Mutating a minibinder against a DUF538 family protein

The target is a DUF538 family protein from Rosales.

Target sequence: MGFFSFKQNLILSLTIFFSLFTKSLASQISVYQVLNDYDFPSGILPKGVENYDLDVSTGEFAAYFSGSCSFSLEDSYQLYYEPAIRGHISKGRLQSLKGVSVKLFWFWVNIVEVRRAGNDLEFSVGFAGAGFPVDNFEESPQCGCGLNCNFGVSSF

Starting binder sequence: NKEAELDIKLGEEMQKYFENPEEAQDLYNKVEAAESPEEKEKALEKFVSFFKKNYERVKKLSKNEELIEFLKKLIDRLEEVKEKVAKLQ

Modelled complex:
């Protein structure tokens, strides 16, 4: 057992530690920054995502809330996010979405795709769709109050 | 805005004339829960048939040509979706 064998074990330990450390730092990137990296504004997701999974090679993702999340936007659109939402993400495109719903007429339908088209976001429920300016989605809504959360005492 | 207000008004009017409007949610949920293209086509057929039946009711009971035209376009789009699912089999 030479002095060089001990030093090689120390170098190996530091490289393993460094690899684990860089993994931990990578897992701390917020889901909202991930959205921005894929050309989406943060407001696609409400505040309160606790954790997410993303396979960068396939674009498969899941995002997790502590519970379901409901709010209205501009007093017109009622939104519902399940505790776990899933889909595929690529640059400027969210597809095969599960767990995000909008009230269409008197019943709820799943939003299945969001696509960035220049300065607009195009939302699809499969048989219908609508486009909105990207600027409408700069801020993430809060569950419950949406974007209108400052009219009094903050909710718990 | 005008387009959001129109959609809300059309939805309210559809619900007024539709027979068993509460069925829409259950029928849609079965489409979304389908695990195969065969299941999805079957569920879509029931969903589309619900709208077609009620389209005939609206034509008979409503003077609202805008609603009638909207429902026709909606049904045409639903048929296109059903055809695409059928081609996956």
């Amino acid at each position: 057992m030479g002095f060089f064998s001990f030093k090689q074990n120390l170098i190996l330990s530091l490289t393993i530690f460094f690899s684990l450390f860089t993994k931990s730092l990578a897992s701390q990137i917020s889901v909202y920054q991930v959205l921005n990296d894929y050309d989406f504004p943060s407001g696609i997701l409400p505040k309160g995502v606790e954790n997410y999974d993303l396979d960068v090679s396939t674009g498969e993702f899941a995002a997790y809330f502590s519970g379901s999340c409901s709010f209205s936007l501009e007093d017109s659109y009622q939104l519902y996010y399940e505790p776990a939402i899933r889909g595929h993400i690529s640059k400027g495109r969210l597809q095969s979405l599960k767990g995000v719903s909008v009230k269409l007429f008197w019943f709820w339908v799943n939003i299945v795709e969001v696509r960035r088209a220049g300065n607009d976001l195009e939302f699809s429920v499969g048989f219908a769709g609508a486009g909105f300016p990207v600027d409408n989605f700069e801020e993430s809504p809060q569950c419950g109050c949406g974007l209108n959360c400052n009219f009094g005492v903050s909710s718990f | 805005n005008k387009e959001a207000e129109l959609d809300i008004k059309l939805g309210e009017e559809m619900q007024k004339y539709f027979e068993n409007p509460e069925e829409a949610q259950d029928l849609y949920n079965k489409v979304e829960a389908a695990e195969s293209p065969e299941e999805k086509e079957k569920a879509l057929e029931k969903f589309v048939s619900f709208f077609k039946k009620n389209y005939e009711r609206v034509k008979k009971l409503s003077k609202n040509e805008e609603l009638i035209e909207f429902l026709k376009k909606l049904i045409d789009r639903l048929e296109e979706v059903k055809e695409k699912v059928a081609k996956l089999q």

Every structure and binding outcome described here is a computer prediction rather than a measurement.

With the starting binder as the template, what does alanine in place of Gln15, in helix 1, do?

Result: Predicted binding is essentially unchanged, and the template is kept. Alanine rests against the target's Trp106 as glutamine did, which suggests that this contact does not need a long polar side chain. The binder's Ile8 also meets the target's Tyr77, with no evident benefit.

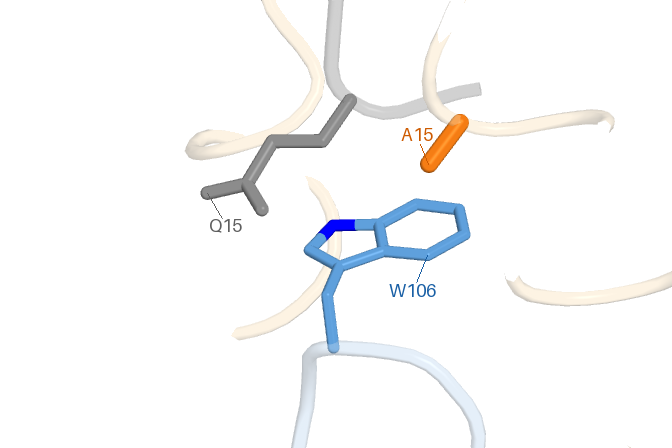
Alanine in place of Gln15 beside Trp106, with the old side chain gray, the new one orange and target residues blue, as in all the close-ups. In every panel, a dashed line is a polar contact in that particular model; the text counts only contacts that most of the models share.

How does the binder fare with alanine in place of Gly11 in helix 1 and leucine in place of Phe51 in helix 3?

Result: The mutant underperforms in silico and is dropped. Gly11 only grazed the target's Phe105 and Trp106, whereas alanine sits against Phe105, and the binder's Leu6 gains the target's Leu104. Leucine at 51, however, loses the contact that Phe51 made with the target's Phe107. Losing that aromatic pairing may outweigh the gains, though neither mutation is tested alone.

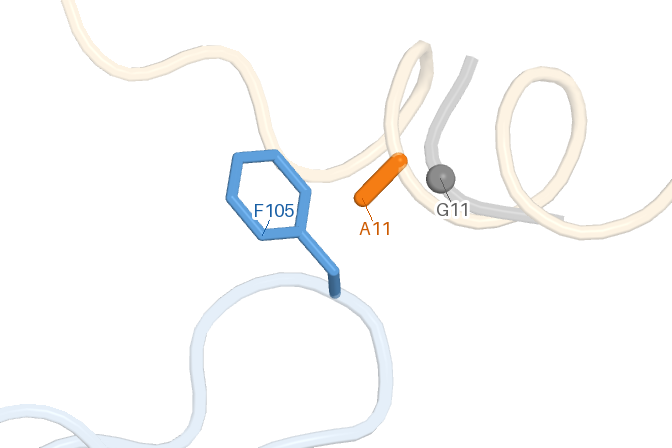
Alanine in place of Gly11, with the target's Phe105.

What follows from arginine in place of Met14 in helix 1 and leucine in place of Tyr28 in helix 2?

Result: Predicted binding is far weaker, so the template stays. The mutant cannot be placed reliably on the target, leaving no new contacts to read. Met14 lay against the target's Phe105 and Trp106, while Tyr28 touched Phe107, Val109 and Phe127 and hydrogen-bonded to the backbone of Asn110. A charge may be poorly suited to methionine's hydrophobic spot, but either mutation could be responsible.

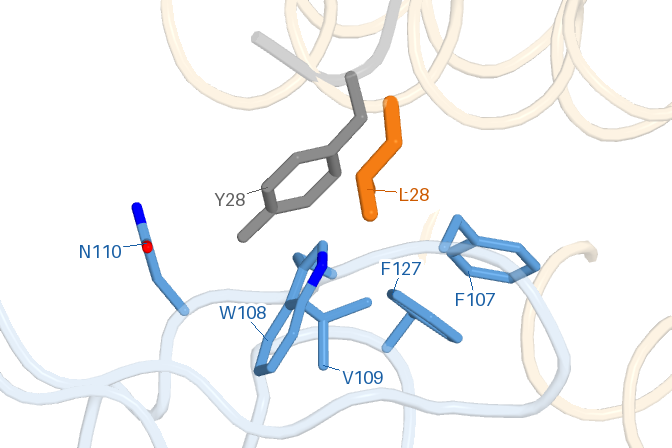
Leucine in place of Tyr28, with the target's Phe107, Trp108, Val109, Asn110 and Phe127.

What about glutamate in place of Gln15, together with isoleucine in place of Val48 in helix 3?

Result: The mutant performs about as well as the template in silico and is not adopted. Glutamate, close to glutamine in shape, keeps the contact with the target's Trp106. Neither valine nor isoleucine at 48 has a lasting contact with the target.

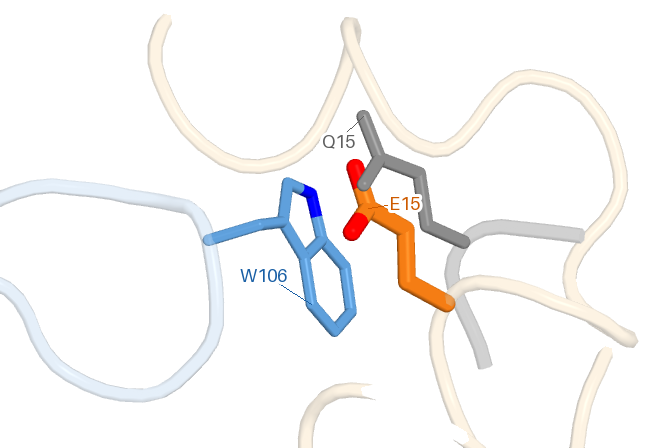
Glutamate in place of Gln15, with the target's Trp106.

What is the effect of tyrosine in place of Val81, in helix 4?

Result: This mutant is predicted to bind better and becomes the template. Valine touched only the target's Phe127, while tyrosine lies against both Phe127 and Gly126. Glycine has no side chain, so a broad ring can approach its backbone closely, and the wider coverage of this loop probably explains the gain. It comes even though the binder's Tyr28 loses Phe107 and its Arg77 eases away from Phe127.

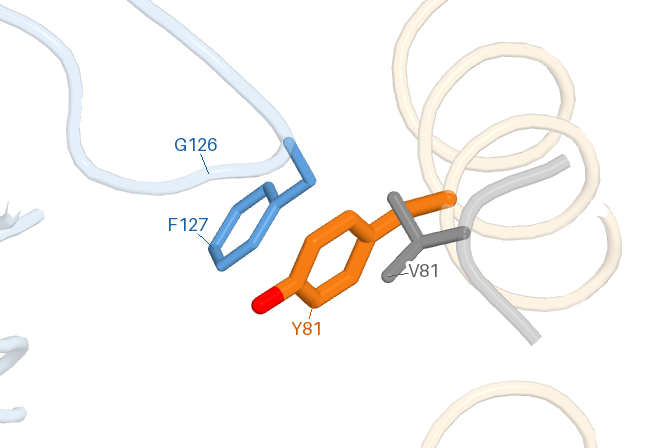
Tyrosine in place of Val81, with the target's Gly126 and Phe127.

How does helix 4 respond to tryptophan in place of Arg77 and leucine in place of Tyr81?

Result: The pair is expected to reduce affinity sharply and is discarded. Tryptophan, like arginine, only skims the target's Phe127. Leucine keeps Phe127 but gives up Gly126, and the binder's Tyr28 regains Phe107. Reduced coverage of the loop and poorly accommodated bulk at 77 are both plausible causes, and this mutant cannot separate them.

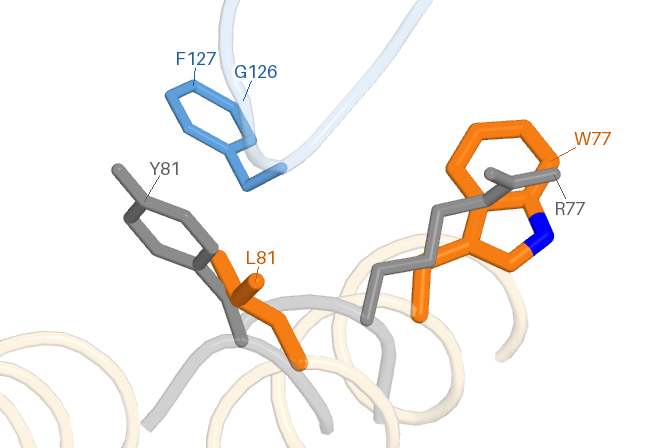
Tryptophan in place of Arg77 and leucine in place of Tyr81, with the target's Gly126 and Phe127.

What happens with valine in place of Tyr28 and leucine in place of Arg77?

Result: The mutant outperforms the template in silico and replaces it, so Val28 and Leu77 are carried forward with Tyr81. Tyr28 had touched the target's Trp108, Val109 and Phe127 and hydrogen-bonded to the Asn110 backbone. Valine merely brushes Phe107, Trp108 and Val109, and Leu77 stays as marginal to Phe127 as arginine was.

The binder shifts on the target, however, and its Glu32 now lies against Val109 and bonds to the Asn110 backbone. The smaller residue at 28 may let helix 2 settle differently, and leucine may suit the hydrophobic surroundings at 77, but the credit belongs to the pair.

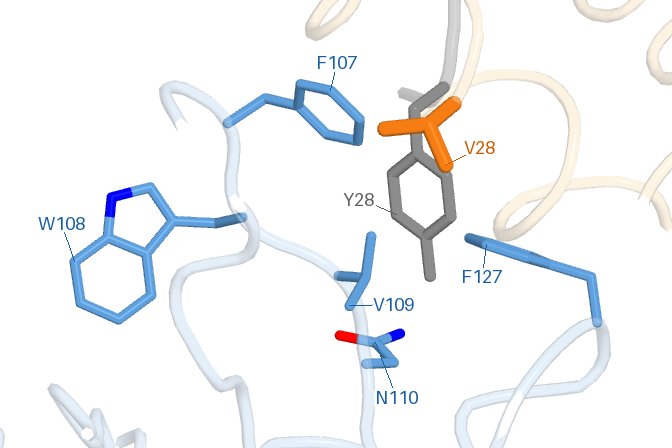
Valine in place of Tyr28, with the target's Phe107, Trp108, Val109, Asn110 and Phe127.

How does threonine in place of Tyr81 compare?

Result: Predicted binding is weaker, and Tyr81 stays. Threonine touches the target's Phe127 and hydrogen-bonds to its backbone, but no longer covers Gly126. Elsewhere, the binder's Glu32 loses Val109 and its Leu74 loses Phe127. New contacts from Val28 to Phe107 and Phe47 to Phe127, and a bond from Glu32 to Asn110, do not compensate. The ring's breadth appears to be worth more than threonine's hydrogen bond.

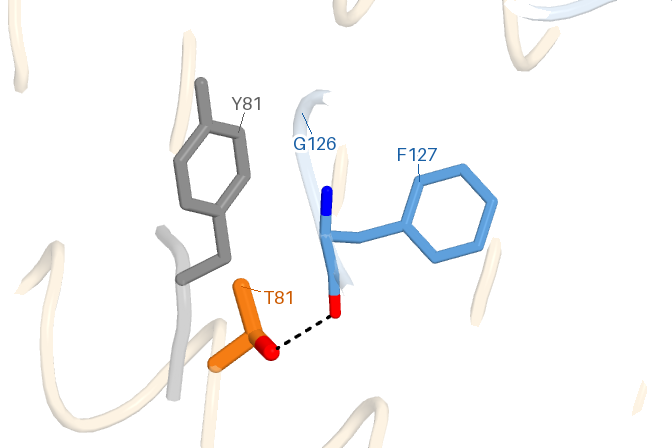
Threonine in place of Tyr81, with the target's Gly126 and Phe127.

What comes of glutamate in place of Gln15 with lysine in place of Leu61, in helix 3?

Result: Expected affinity is about the same, and the template stands. Glutamate again keeps the target's Trp106. Position 61 makes no consistent target contact as leucine or lysine, which probably explains why a charge is tolerated there.

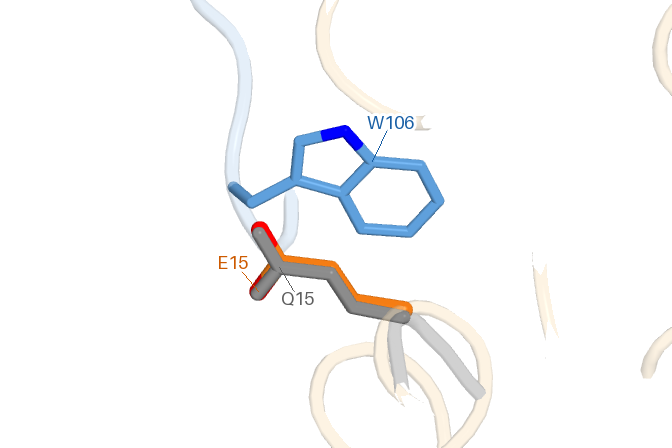
Glutamate in place of Gln15, next to the target's Trp106.

And if helix 1 carries isoleucine in place of Leu6 and glutamate in place of Gln15?

Result: Predicted binding holds level, and neither mutation is kept. Position 6 swaps one hydrophobic isomer for another, with neither settling against the target, while position 15 remains on the target's Trp106.

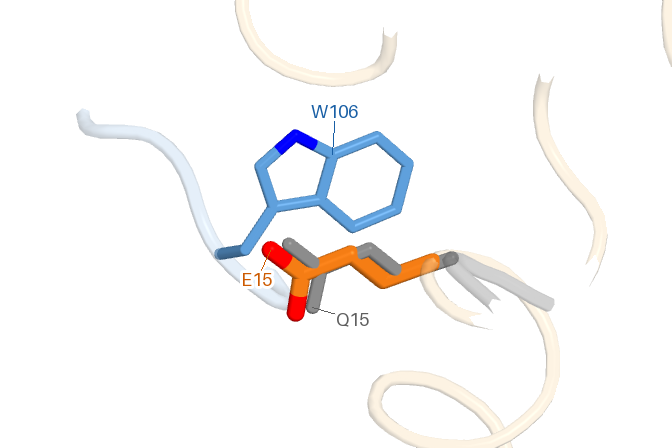
The target's Trp106 with glutamate in place of the binder's Gln15.

What does tryptophan in place of Ala24, in helix 2, do?

Result: The mutant is predicted to bind much worse and is set aside. Alanine fitted against the target's Trp106 and Phe107. Tryptophan reaches Phe105 as well, but the binder moves: its Gln25 loses its side-on contact with Trp108, Glu32 loses Val109, and Phe47 trades Phe107 for Phe127. The likely reason is that this spot has room only for a small side chain, so a large ring disturbs the neighboring contacts.

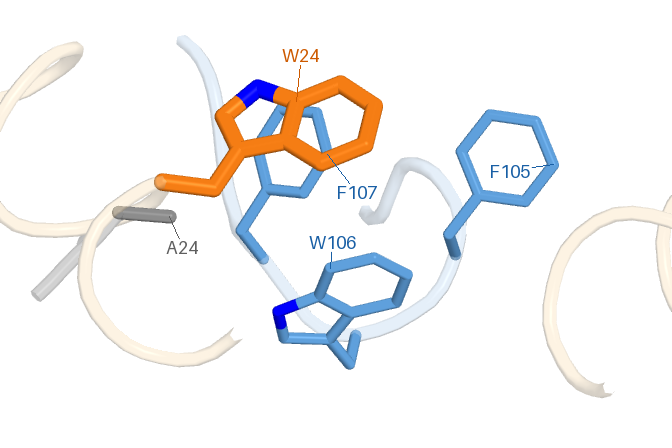
Tryptophan in place of Ala24, with the target's Phe105, Trp106 and Phe107.

How does the binder fare with arginine in place of Gln15 and aspartate in place of Phe51?

Result: It underperforms by a wide margin in silico, and the template is retained. Arginine still touches the target's Trp106, but aspartate loses Phe107. The binder repositions, with its Val28 gaining Phe107 and its Glu32 losing Val109. Since position 15 tolerates other substitutions, suspicion falls on the short, charged aspartate replacing a hydrophobic ring, although arginine's share is not isolated.

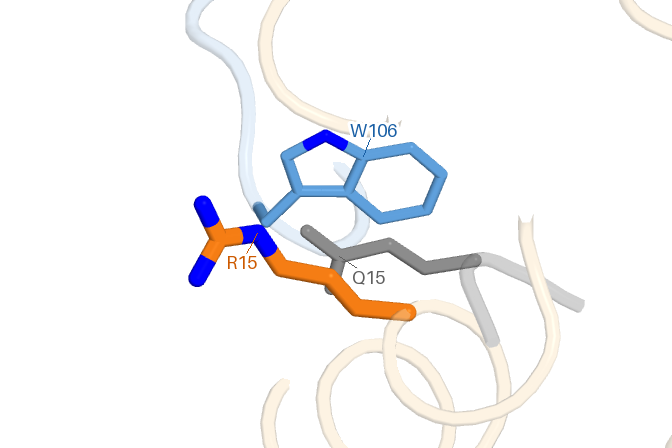
Arginine in place of Gln15, with the target's Trp106.

What about aspartate in place of Lys2 and leucine in place of Glu3, at the start of helix 1?

Result: There is no appreciable change in predicted binding, so the template stays. Neither original residue held on to the target, and Asp2 does not either. Leu3 reaches the target's Gly129, but this peripheral contact seems to add little.

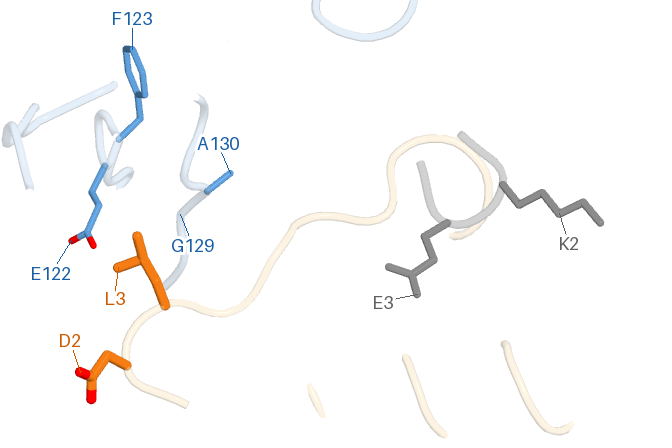
Aspartate in place of Lys2 and leucine in place of Glu3 near the target's Glu122, Phe123, Gly129 and Ala130, with the old binder overlaid on the new pose.

How does helix 2 respond to phenylalanine in place of Gln25 and glutamine in place of Glu32?

Result: These mutations are expected to reduce affinity and are not kept. Phe25 still touches the target's Trp108, but loses Phe107 and cannot make glutamine's side-chain hydrogen bond to the Trp108 backbone. Gln32 keeps the Asn110 contact and backbone bond and adds a bond to the Val125 backbone, while losing Glu32's links to Lys98 and Val109.

The binder's Val28 gains Phe107 and Phe127, and Phe47 gains Phe127 as Leu74 loses it. A poorer match to the target's strand is a plausible cause, with either mutation contributing.

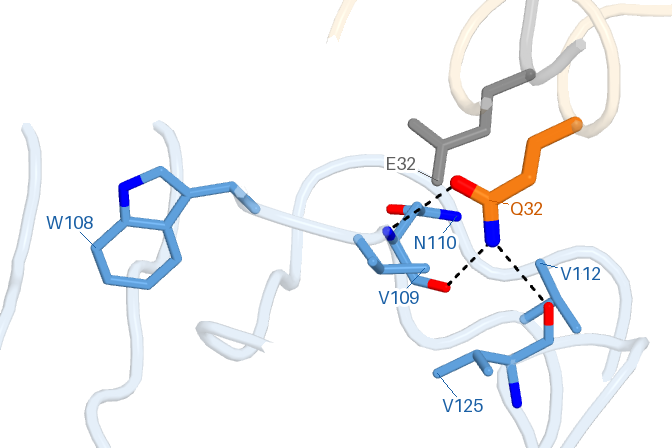
Glutamine in place of Glu32, with the target's Trp108, Val109, Asn110, Val112 and Val125.

What does leucine in place of Glu3 do by itself?

Result: The mutant is predicted to bind about as well as the template and is not adopted. Like glutamate, leucine makes no persistent target contact here, suggesting that its earlier contact with Gly129 was incidental.

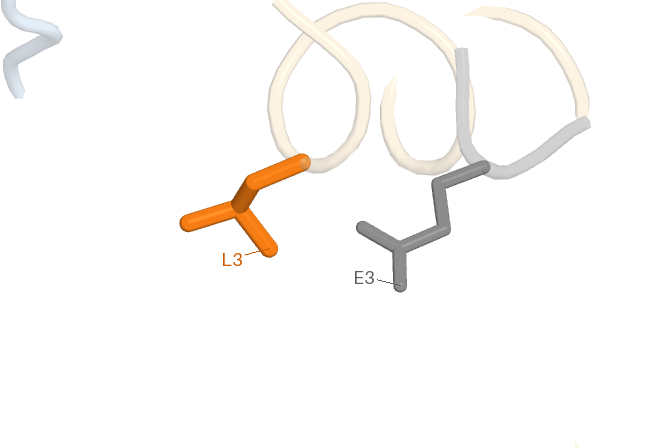
Leucine in place of Glu3, with the old binder overlaid on the new pose and no target residue near enough to draw.

What does aspartate in place of Lys2 do by itself?

Result: Expected affinity hardly moves, and the template remains. Neither residue engages the target steadily, so reversing this charge probably leaves the interface undisturbed.

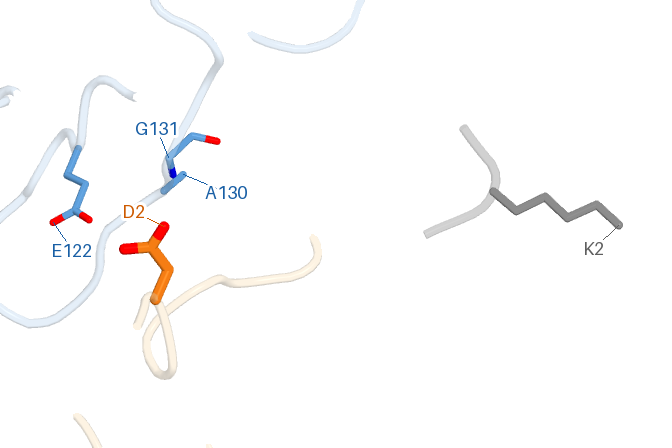
Aspartate in place of Lys2 with the target's Glu122, Ala130 and Gly131, the old binder overlaid on the new pose.

What does glutamate in place of Gln15 do with no accompanying mutation?

Result: The mutant and the template are about even in silico, and Gln15 stays. Both side chains rest on the target's Trp106, and the added charge appears to matter little.

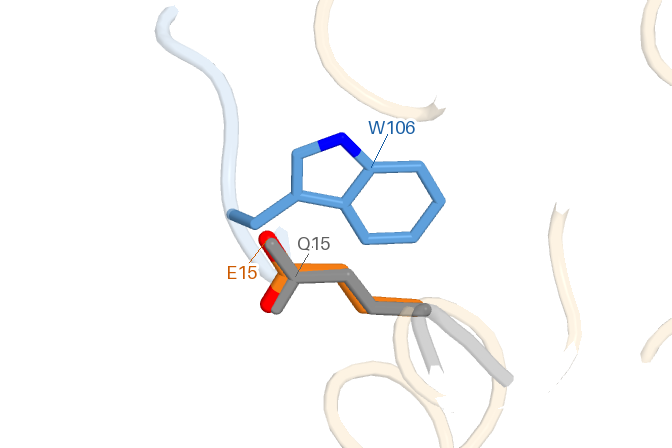
Glutamate in place of Gln15, shown with the target's Trp106.

The best design overall carries valine in place of Tyr28, leucine in place of Arg77 and tyrosine in place of Val81. It is predicted to bind better than the starting binder, and its interface is modelled with confidence.

Final binder sequence: NKEAELDIKLGEEMQKYFENPEEAQDLVNKVEAAESPEEKEKALEKFVSFFKKNYERVKKLSKNEELIEFLKKLIDLLEEYKEKVAKLQ

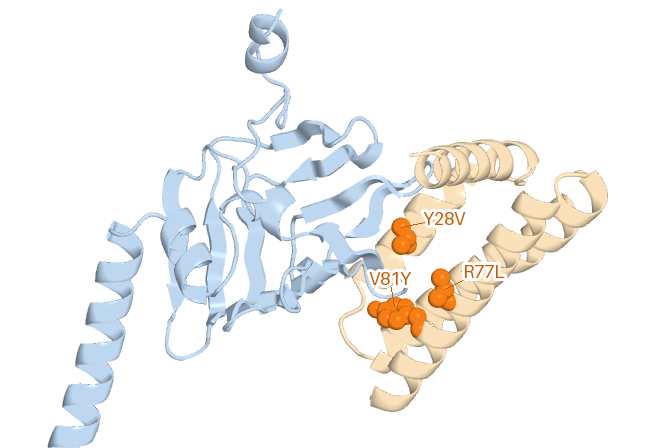
The final complex, with the target pale blue, the binder pale orange and the side chains that differ from the start as orange spheres.

The predictions favor a binder that surrounds the target's aromatic residues with hydrophobic side chains. The binder's Met14, Phe70 and Leu74 meet Phe105; Met14, Phe18, Pro21 and Ala24 meet Trp106; and Phe47 and Phe51 meet Phe107. Leu74, Leu78 and Tyr81 cover Phe127, with the broad ring at 81 extending over Gly126.

Along the target's strand, the predictions favor a small residue at binder position 24 and keeping Gln25 and Glu32, which hydrogen-bond to the backbones of Trp108 and Asn110. Valine at 28 and leucine at 77 are favored as a pair. Positions 2, 3, 6, 15, 48 and 61 offer some freedom but no predicted gain.

The predictions argue against bulk at 24 and against shrinking Tyr81. Less certainly, because these mutations come in pairs, they argue against replacing Phe51, putting a charge at 14 or placing tryptophan at 77. On this target, an added contact seems to help only when the surrounding fit survives.